# Mutating a nanobody against a MaoC-like domain-containing protein

The target is a MaoC-like domain-containing protein from Bacillaceae: MISFYEEMEIEITEHLVKQYAAVSGDTNPIHLLKAAANQAGFPIQVAHGMLSMAMGAKIISPLLLNGWMLSNYKMTFSSPLFVYDILRLKTEMVTQTNQRISLKAIGENQHRDRVVCGKIEFRNE

The starting binder is a nanobody, numbered sequentially rather than by an antibody scheme: QVKLEESGGGLVQAGGSLRLSCAASGRTSSLYIYGWFRQTPGKERELVAAIFRNGRRKHYADSVKGRFTISRDNAKSTVYLQMNSLKPEDTAVYYCAAGGSNGRLTYWGPGTQVTVSS

Modelled complex:
Amino acid sequence: MISFYEEMEIEITEHLVKQYAAVSGDTNPIHLLKAAANQAGFPIQVAHGMLSMAMGAKIISPLLLNGWMLSNYKMTFSSPLFVYDILRLKTEMVTQTNQRISLKAIGENQHRDRVVCGKIEFRNE
Amino acid sequence: QVKLEESGGGLVQAGGSLRLSCAASGRTSSLYIYGWFRQTPGKERELVAAIFRNGRRKHYADSVKGRFTISRDNAKSTVYLQMNSLKPEDTAVYYCAAGGSNGRLTYWGPGTQVTVSS
Repeated sequence: MISFYEEMEIEITEHLVKQYAAVSGDTNPIHLLKAAANQAGFPIQVAHGMLSMAMGAKIISPLLLNGWMLSNYKMTFSSPLFVYDILRLKTEMVTQTNQRISLKAIGENQHRDRVVCGKIEFRNE
Repeated sequence: QVKLEESGGGLVQAGGSLRLSCAASGRTSSLYIYGWFRQTPGKERELVAAIFRNGRRKHYADSVKGRFTISRDNAKSTVYLQMNSLKPEDTAVYYCAAGGSNGRLTYWGPGTQVTVSS
């Protein structure tokens, strides 16, 4: 079975967050307006938690193209991701059989603060 | 379970400097972020500066960039705001705030008055 280790880096721009807000329908002003973020107790706009899951879906596309079916995609968010942060996502193989793949996913910002971690599981049946 | 207390406020002439201190006590090991906010009567509070646990990640309001510096002393659980080139517009009550890993500032001090005379 193949060894799978993928890594990507995403700059969290105001434009990216605005685009995600439009597509997802989540237009909560804490993501879009600095003043609203400040009133909610954040120093600057916070990115949507689901944005990092959406970026994670791009990193796993090689497995989907090779016939693996996604069976579980769970992430736990441990630190906020702010506008202008750089998100570094990486995955590594935990288990692999002919019928199952399990990956560990880790996301960190540019200061090595853990933003997200998770488990991504696939089946081939 | 976290208590914050500001000090260092007072009256200063325009162009002068002040250094604010925020002493944190209680369960401070869980704190991820500190912030300084300010508020004038009749207006919403605004962020002045924020500093994260690793000390390198800082944010400043545009109105104070280049004039104010936030810093922290991890050994003393204390956060500082060095305020230089003060303007009358900087007159406000300054609040220290702190928060855990979700990034939300939930602990607040009682505030300290800063008055900048022209």

Every structure and outcome here is a computed prediction, and no affinity has been measured.

1. The first candidate carries Arg104Tyr in the binder's CDR3 loop. The arginine hydrogen-bonds to the backbone of target Ala40 and rests against target Phe42. Predicted affinity decreases, so the starting design remains the current lead. The variant cannot be placed reliably on the target, perhaps because a rigid ring cannot reach the backbone as the flexible arginine does.

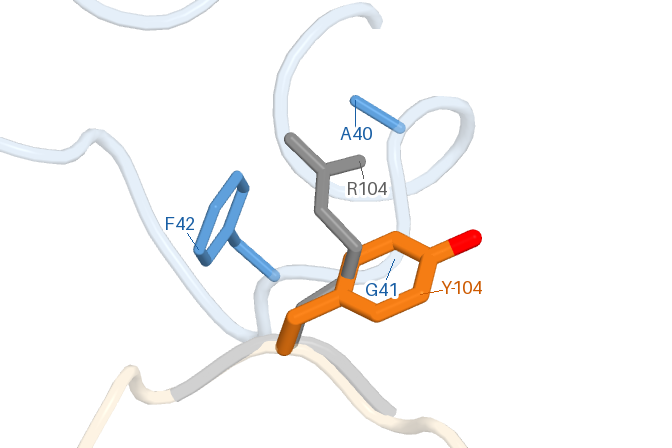
Arg104Tyr beside target Ala40, Gly41 and Phe42, with the old side chain gray, the new one orange and target residues blue. Here and below, any dashes link polar atoms that lie close in one sampled model; a bond that most other predictions lack is treated as absent in the text.

2. Arg57Ile changes a CDR2 residue that forms a salt bridge with target Asp85 and lies against target Phe82 and His111. The result is a predicted loss. No dependable binding geometry emerges, but a short, uncharged isoleucine could not keep the salt bridge, which is a likely cost.

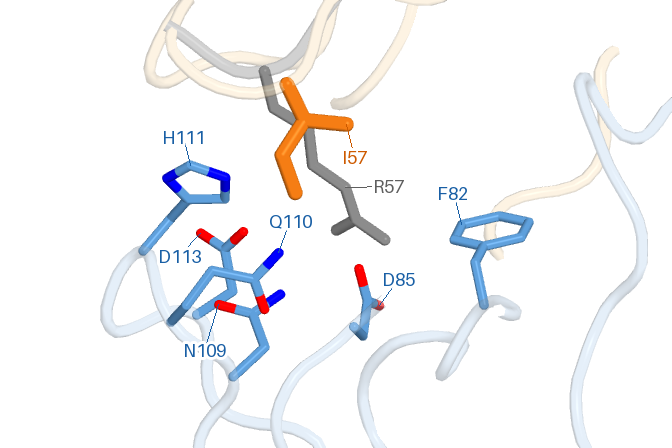
Arg57Ile, overlaid on the earlier design's pose, with target Phe82, Asp85, His111 and Asp113.

3. In CDR1, Ile33Asn puts a polar amide in place of a hydrocarbon side chain that touches target Pro43. Predicted affinity decreases. The new contacts are uncertain, though asparagine may be a poorer partner for the nonpolar proline ring.

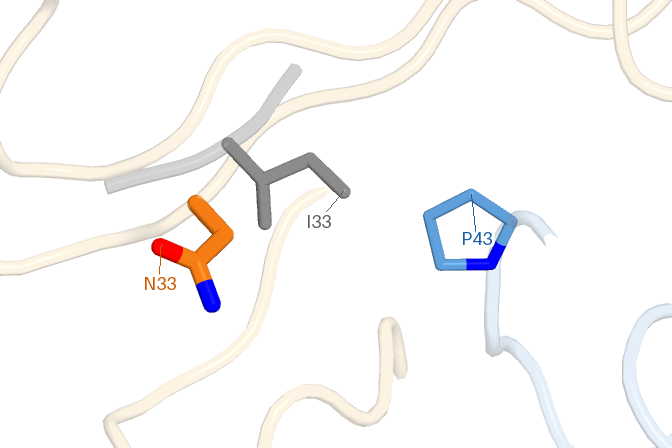
Ile33Asn beside target Pro43.

4. Ile33Phe replaces the same binder isoleucine, next to target Pro43, with an aromatic ring. This brings a predicted loss, and the complex is not modelled with confidence. Hydrophobicity alone seems insufficient here, and the ring may be too bulky.

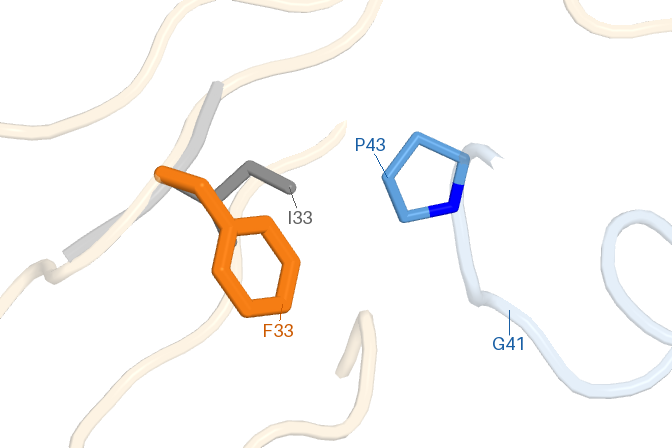
Ile33Phe, overlaid on the earlier design's pose, with target Gly41 and Pro43.

5. Asn102Val alters a CDR3 residue that only grazes target Phe42 and Pro80. Predicted affinity decreases relative to the current lead. The variant has no reliable placement, and the asparagine's faint contacts do not explain the loss.

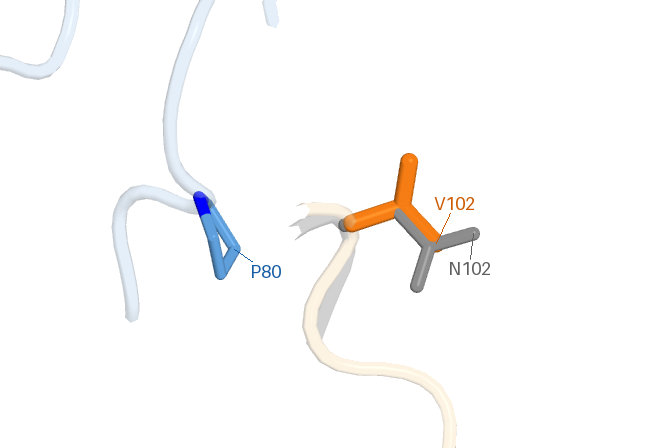
Asn102Val beside target Pro80.

6. Asn54Tyr enlarges a CDR2 residue in light contact with target His111 and Asp113. The candidate shows a predicted loss and is set aside. Where the tyrosine would sit is unclear, but there may be too little room for it at this edge of the interface.

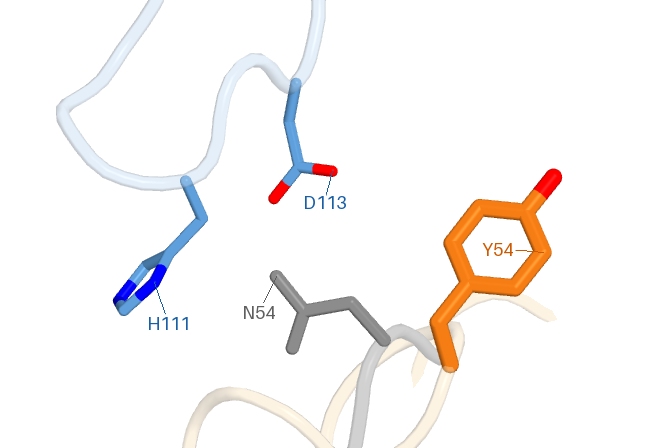
Asn54Tyr near target His111 and Asp113.

7. This candidate combines Gly55Pro in CDR2 with Asn102Thr in CDR3. The glycine has no consistent contact with the target, while the asparagine brushes target Phe42 and Pro80. Predicted affinity increases, and both mutations pass into the current lead. Pro55 also lacks a steady partner, Thr102 brushes the same two residues, and binder Arg57 loses its contact with target Phe82, so the contacts offer no clear explanation. Proline restricts the backbone and threonine branches close to it, so either might steady its loop, but neither can be credited alone.

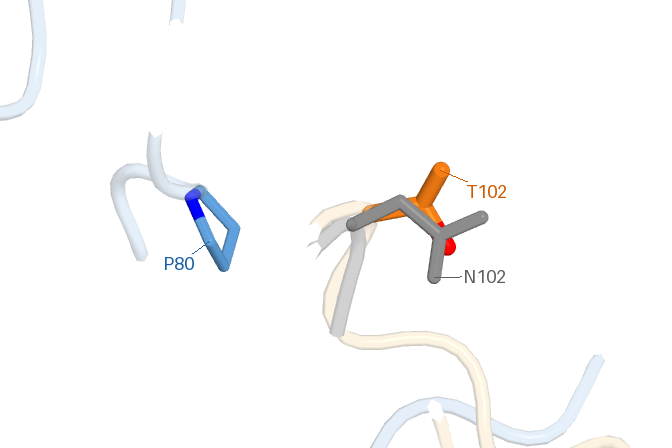
Asn102Thr beside target Pro80.

8. Leu105Ile moves the branch point of a CDR3 side chain. The leucine sits against target Gly41, and their backbones share a hydrogen bond. A large predicted loss follows, with no trustworthy model of the complex. Branching right beside the main chain may disturb the geometry that this hydrogen bond needs.

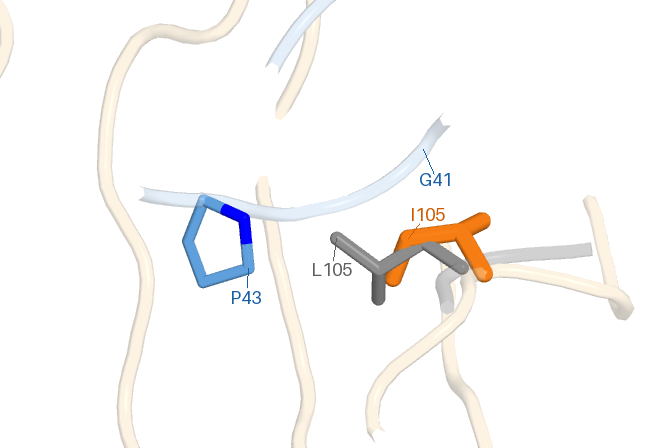
Leu105Ile with target Gly41 and Pro43.

9. Tyr32Phe removes the hydroxyl from a CDR1 tyrosine that lies against target Pro80 and Asp113 and hydrogen-bonds to the latter. Predicted affinity decreases sharply. The new contacts cannot be established, but one possibility is that keeping a bulky ring beside the aspartate, with no hydrogen bond to offer it, is unfavorable.

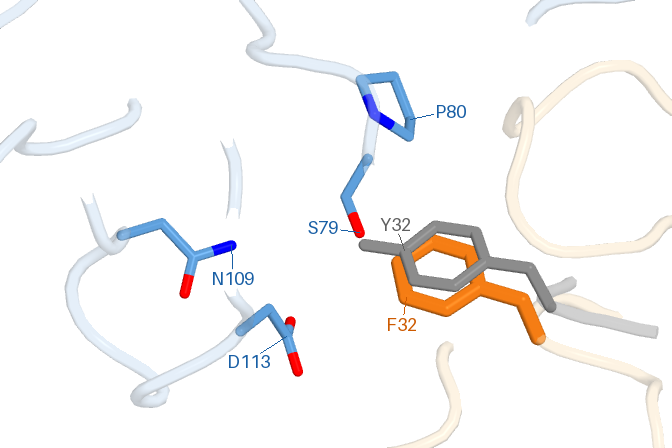
Tyr32Phe with target Ser79, Pro80, Asn109 and Asp113.

10. Phe52Lys and Asn54His arrive together in CDR2. In the current lead, the phenylalanine leans on target Phe82 and the asparagine just reaches target His111. The pair produces a large predicted loss and leaves the binding geometry unresolved. Trading an aromatic contact for a charged side chain is a plausible cause, although the histidine could also be responsible.

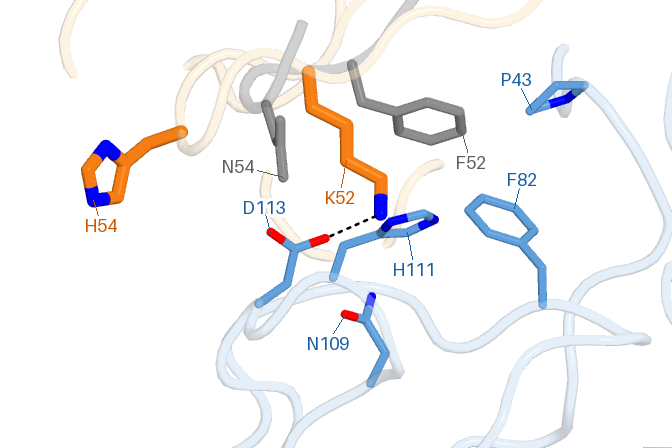
Phe52Lys and Asn54His with target Pro43, Phe82, His111 and Asp113.

11. Arg104Val shortens the CDR3 arginine, which now lies along target Gly41 and Phe42 while bonding to the backbone of Ala40. Predicted affinity decreases greatly. No reliable complex is obtained, and valine probably has too little reach, as well as no side-chain donor for that hydrogen bond.

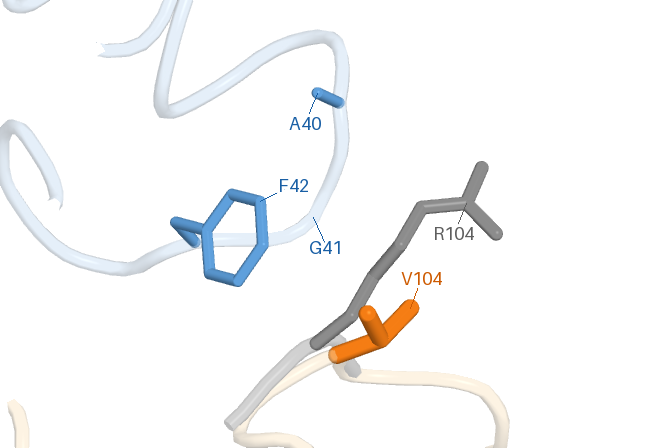
Arg104Val with target Ala40, Gly41 and Phe42.

12. Arg57Tyr replaces the CDR2 arginine, which in the current lead forms salt bridges with target Asp85 and Asp113 and touches His111. The outcome is a large predicted loss, with the variant's placement uncertain. Neither tyrosine nor isoleucine substitutes for arginine, which suggests that this acidic patch favors a positive charge.

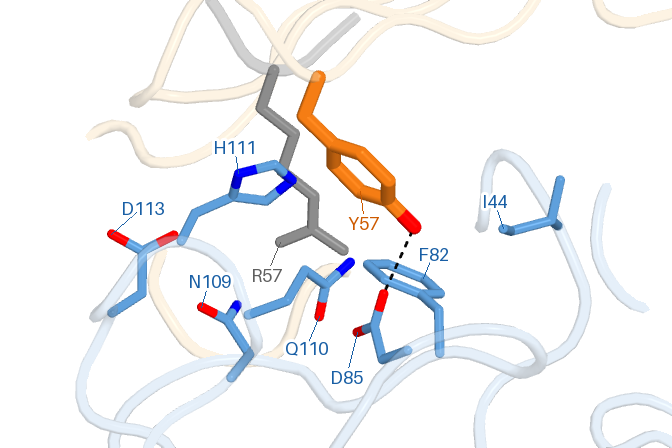
Arg57Tyr with target Phe82, Asp85, His111 and Asp113.

13. Leu105Phe puts a ring in place of the CDR3 leucine that touches target Gly41 and pairs with its backbone. Predicted affinity is essentially unchanged, and the current lead keeps leucine. Phenylalanine preserves both interactions and also reaches target Phe42 and Pro43. The site appears to have room for a larger side chain, though the contacts do not explain why the extra packing brings no benefit.

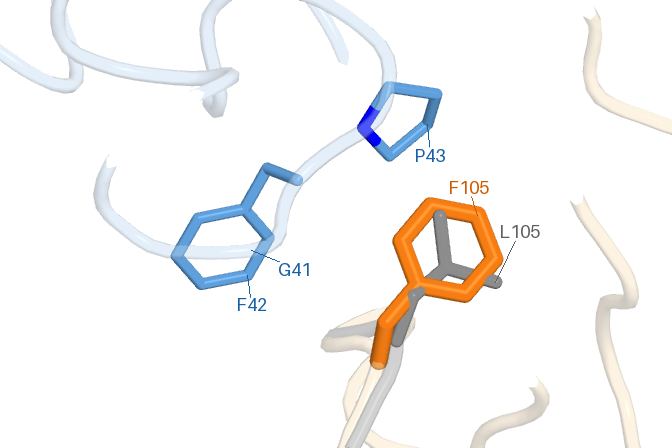
Leu105Phe with target Gly41, Phe42 and Pro43.

14. Arg104Leu exchanges the binder arginine that bonds to target Ala40 and runs along Gly41 and Phe42 for a medium-sized hydrophobic residue. There is a large predicted loss, and the new contacts are unresolved. With tyrosine, valine and leucine all falling short, the position seems to need arginine's combination of length and a charged, hydrogen-bonding tip.

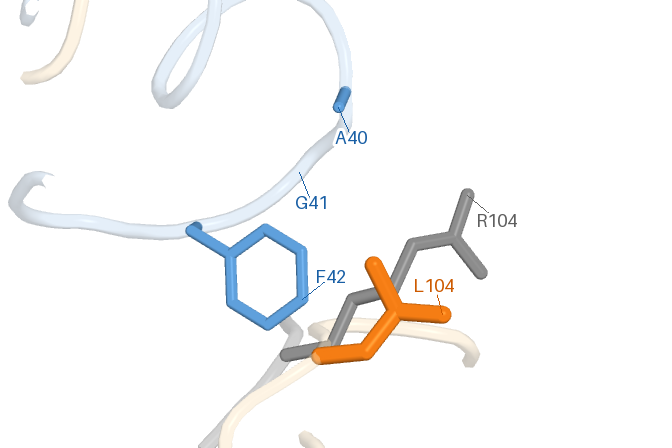
Arg104Leu with target Ala40, Gly41 and Phe42.

15. Tyr32Asp puts a short acid in place of the CDR1 ring that contacts target Pro80 and hydrogen-bonds to Asp113. Predicted affinity increases, making this candidate the current lead. The binder's new aspartate has no persistent target contact, but the interface shifts elsewhere. Framework Phe37 now meets target Asn38, framework Leu47 makes a backbone hydrogen bond to that same residue, and binder Phe52 reaches target Pro80, while binder His59 leaves target Ile44. Removing the ring may let the nanobody settle differently, an option that Tyr32Phe would not offer.

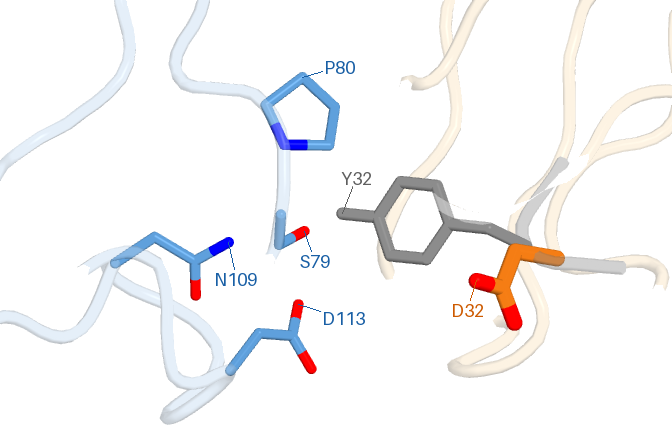
Tyr32Asp with target Ser79, Pro80, Asn109 and Asp113.

16. Ile33Glu introduces an acid at the neighboring CDR1 position, where isoleucine still touches target Pro43. Predicted affinity stays about level, so the mutation is not kept. Glutamate only skims target Pro80, while binder Phe37 gains a contact with target Gly41, which may compensate. The asparagine and phenylalanine variants come from the starting design, so the shifted interface may also depend less on this isoleucine.

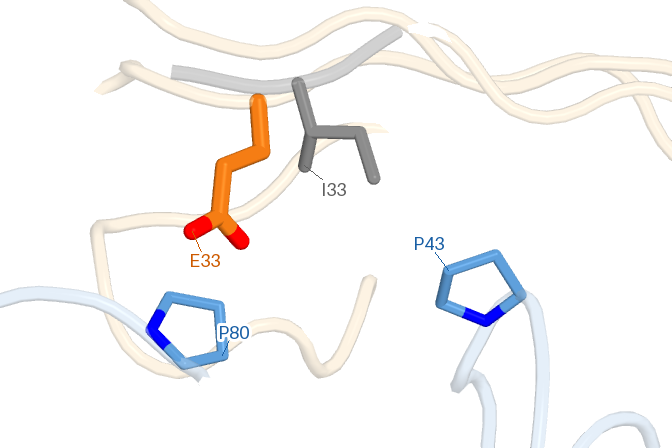
Ile33Glu with target Pro43 and Pro80.

17. This candidate pairs Asn54Asp in CDR2 with Gly103Ser in CDR3. The asparagine now sits against target Asp113 and hydrogen-bonds both to it and to the backbone of His111. The glycine lightly touches target Gly41, Phe42, Pro43 and Pro80. Predicted affinity decreases steeply, and no dependable arrangement is found. Aspartate would remove a hydrogen-bond donor and could repel target Asp113, while serine might crowd or reshape CDR3, but the two effects cannot be separated.

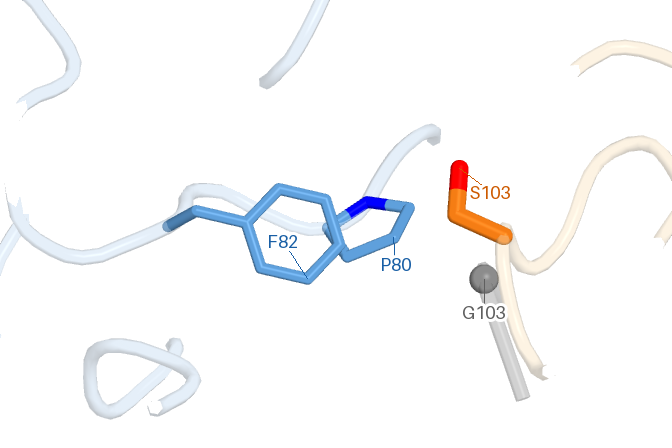
Gly103Ser with target Pro80 and Phe82.

18. Leu105Met gives this CDR3 position an unbranched side chain. In the current lead, the leucine retains only its backbone hydrogen bond with target Gly41. The result is a large predicted gain, and the mutation is carried forward. Methionine keeps the bond and nestles against target Gly41 and Pro43, while binder Phe37 also meets Gly41. Its flexibility probably lets it follow this surface more comfortably than a branched or aromatic side chain, although isoleucine and phenylalanine appear only in an earlier background.

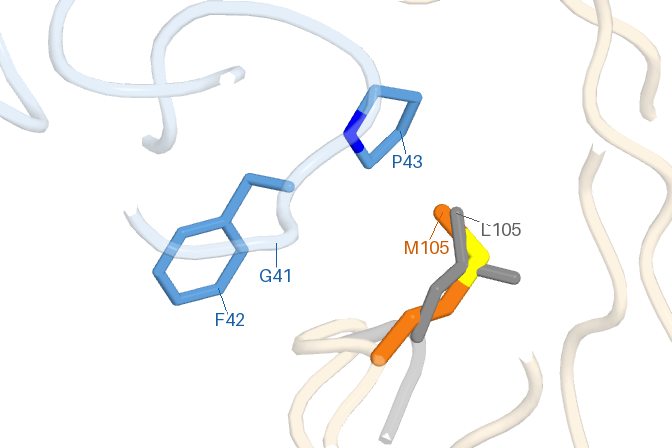
Leu105Met with target Gly41, Phe42 and Pro43.

The best design overall is candidate 18, which combines Tyr32Asp, Gly55Pro, Asn102Thr and Leu105Met for a large predicted gain over the start and a confidently modelled interface: QVKLEESGGGLVQAGGSLRLSCAASGRTSSLDIYGWFRQTPGKERELVAAIFRNPRRKHYADSVKGRFTISRDNAKSTVYLQMNSLKPEDTAVYYCAAGGSTGRMTYWGPGTQVTVSS

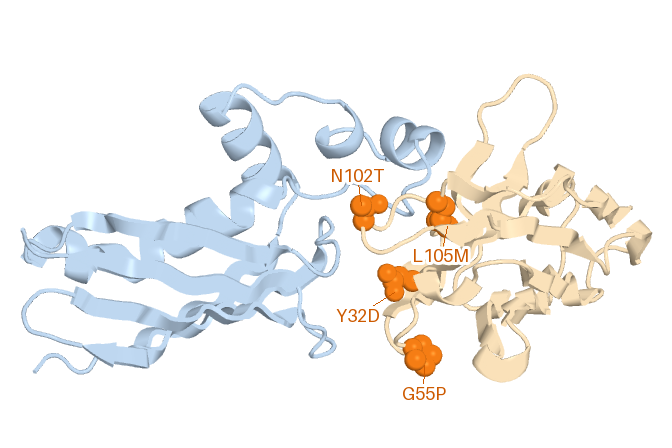
The final complex, with the target pale blue, the binder pale orange and the side chains that differ from the start as orange spheres.

The predictions favor a binder that holds two patches of this target. Along target Asn38 to Pro43, much of the recognition involves the backbone. Binder Arg104 bonds to the main chain of target Ala40, and position 105 pairs with that of Gly41, doing best with a flexible, hydrophobic methionine. The binder's Ile33 and its framework residues Phe37, Glu44, Arg45 and Leu47 line the same stretch.

The other patch mixes the rings of target Pro80, Phe82 and His111 with the acids Asp85 and Asp113. Here the predictions favor a positively charged Arg57 on the binder. An aromatic Phe52 and a neutral, hydrogen-bonding Asn54 also look useful, though that evidence rests largely on paired mutations. Binder His59 spans the patches, touching target Pro43 and Phe82.

At the margins, the predictions favor a short aspartate at binder position 32, and Pro55 together with Thr102, although these residues make little direct contact. They argue against replacing Arg57 or Arg104 with hydrophobic or aromatic residues, branching beside the backbone at 105, placing phenylalanine at 32 or 33, and putting a bulky ring or possibly an acid at 54.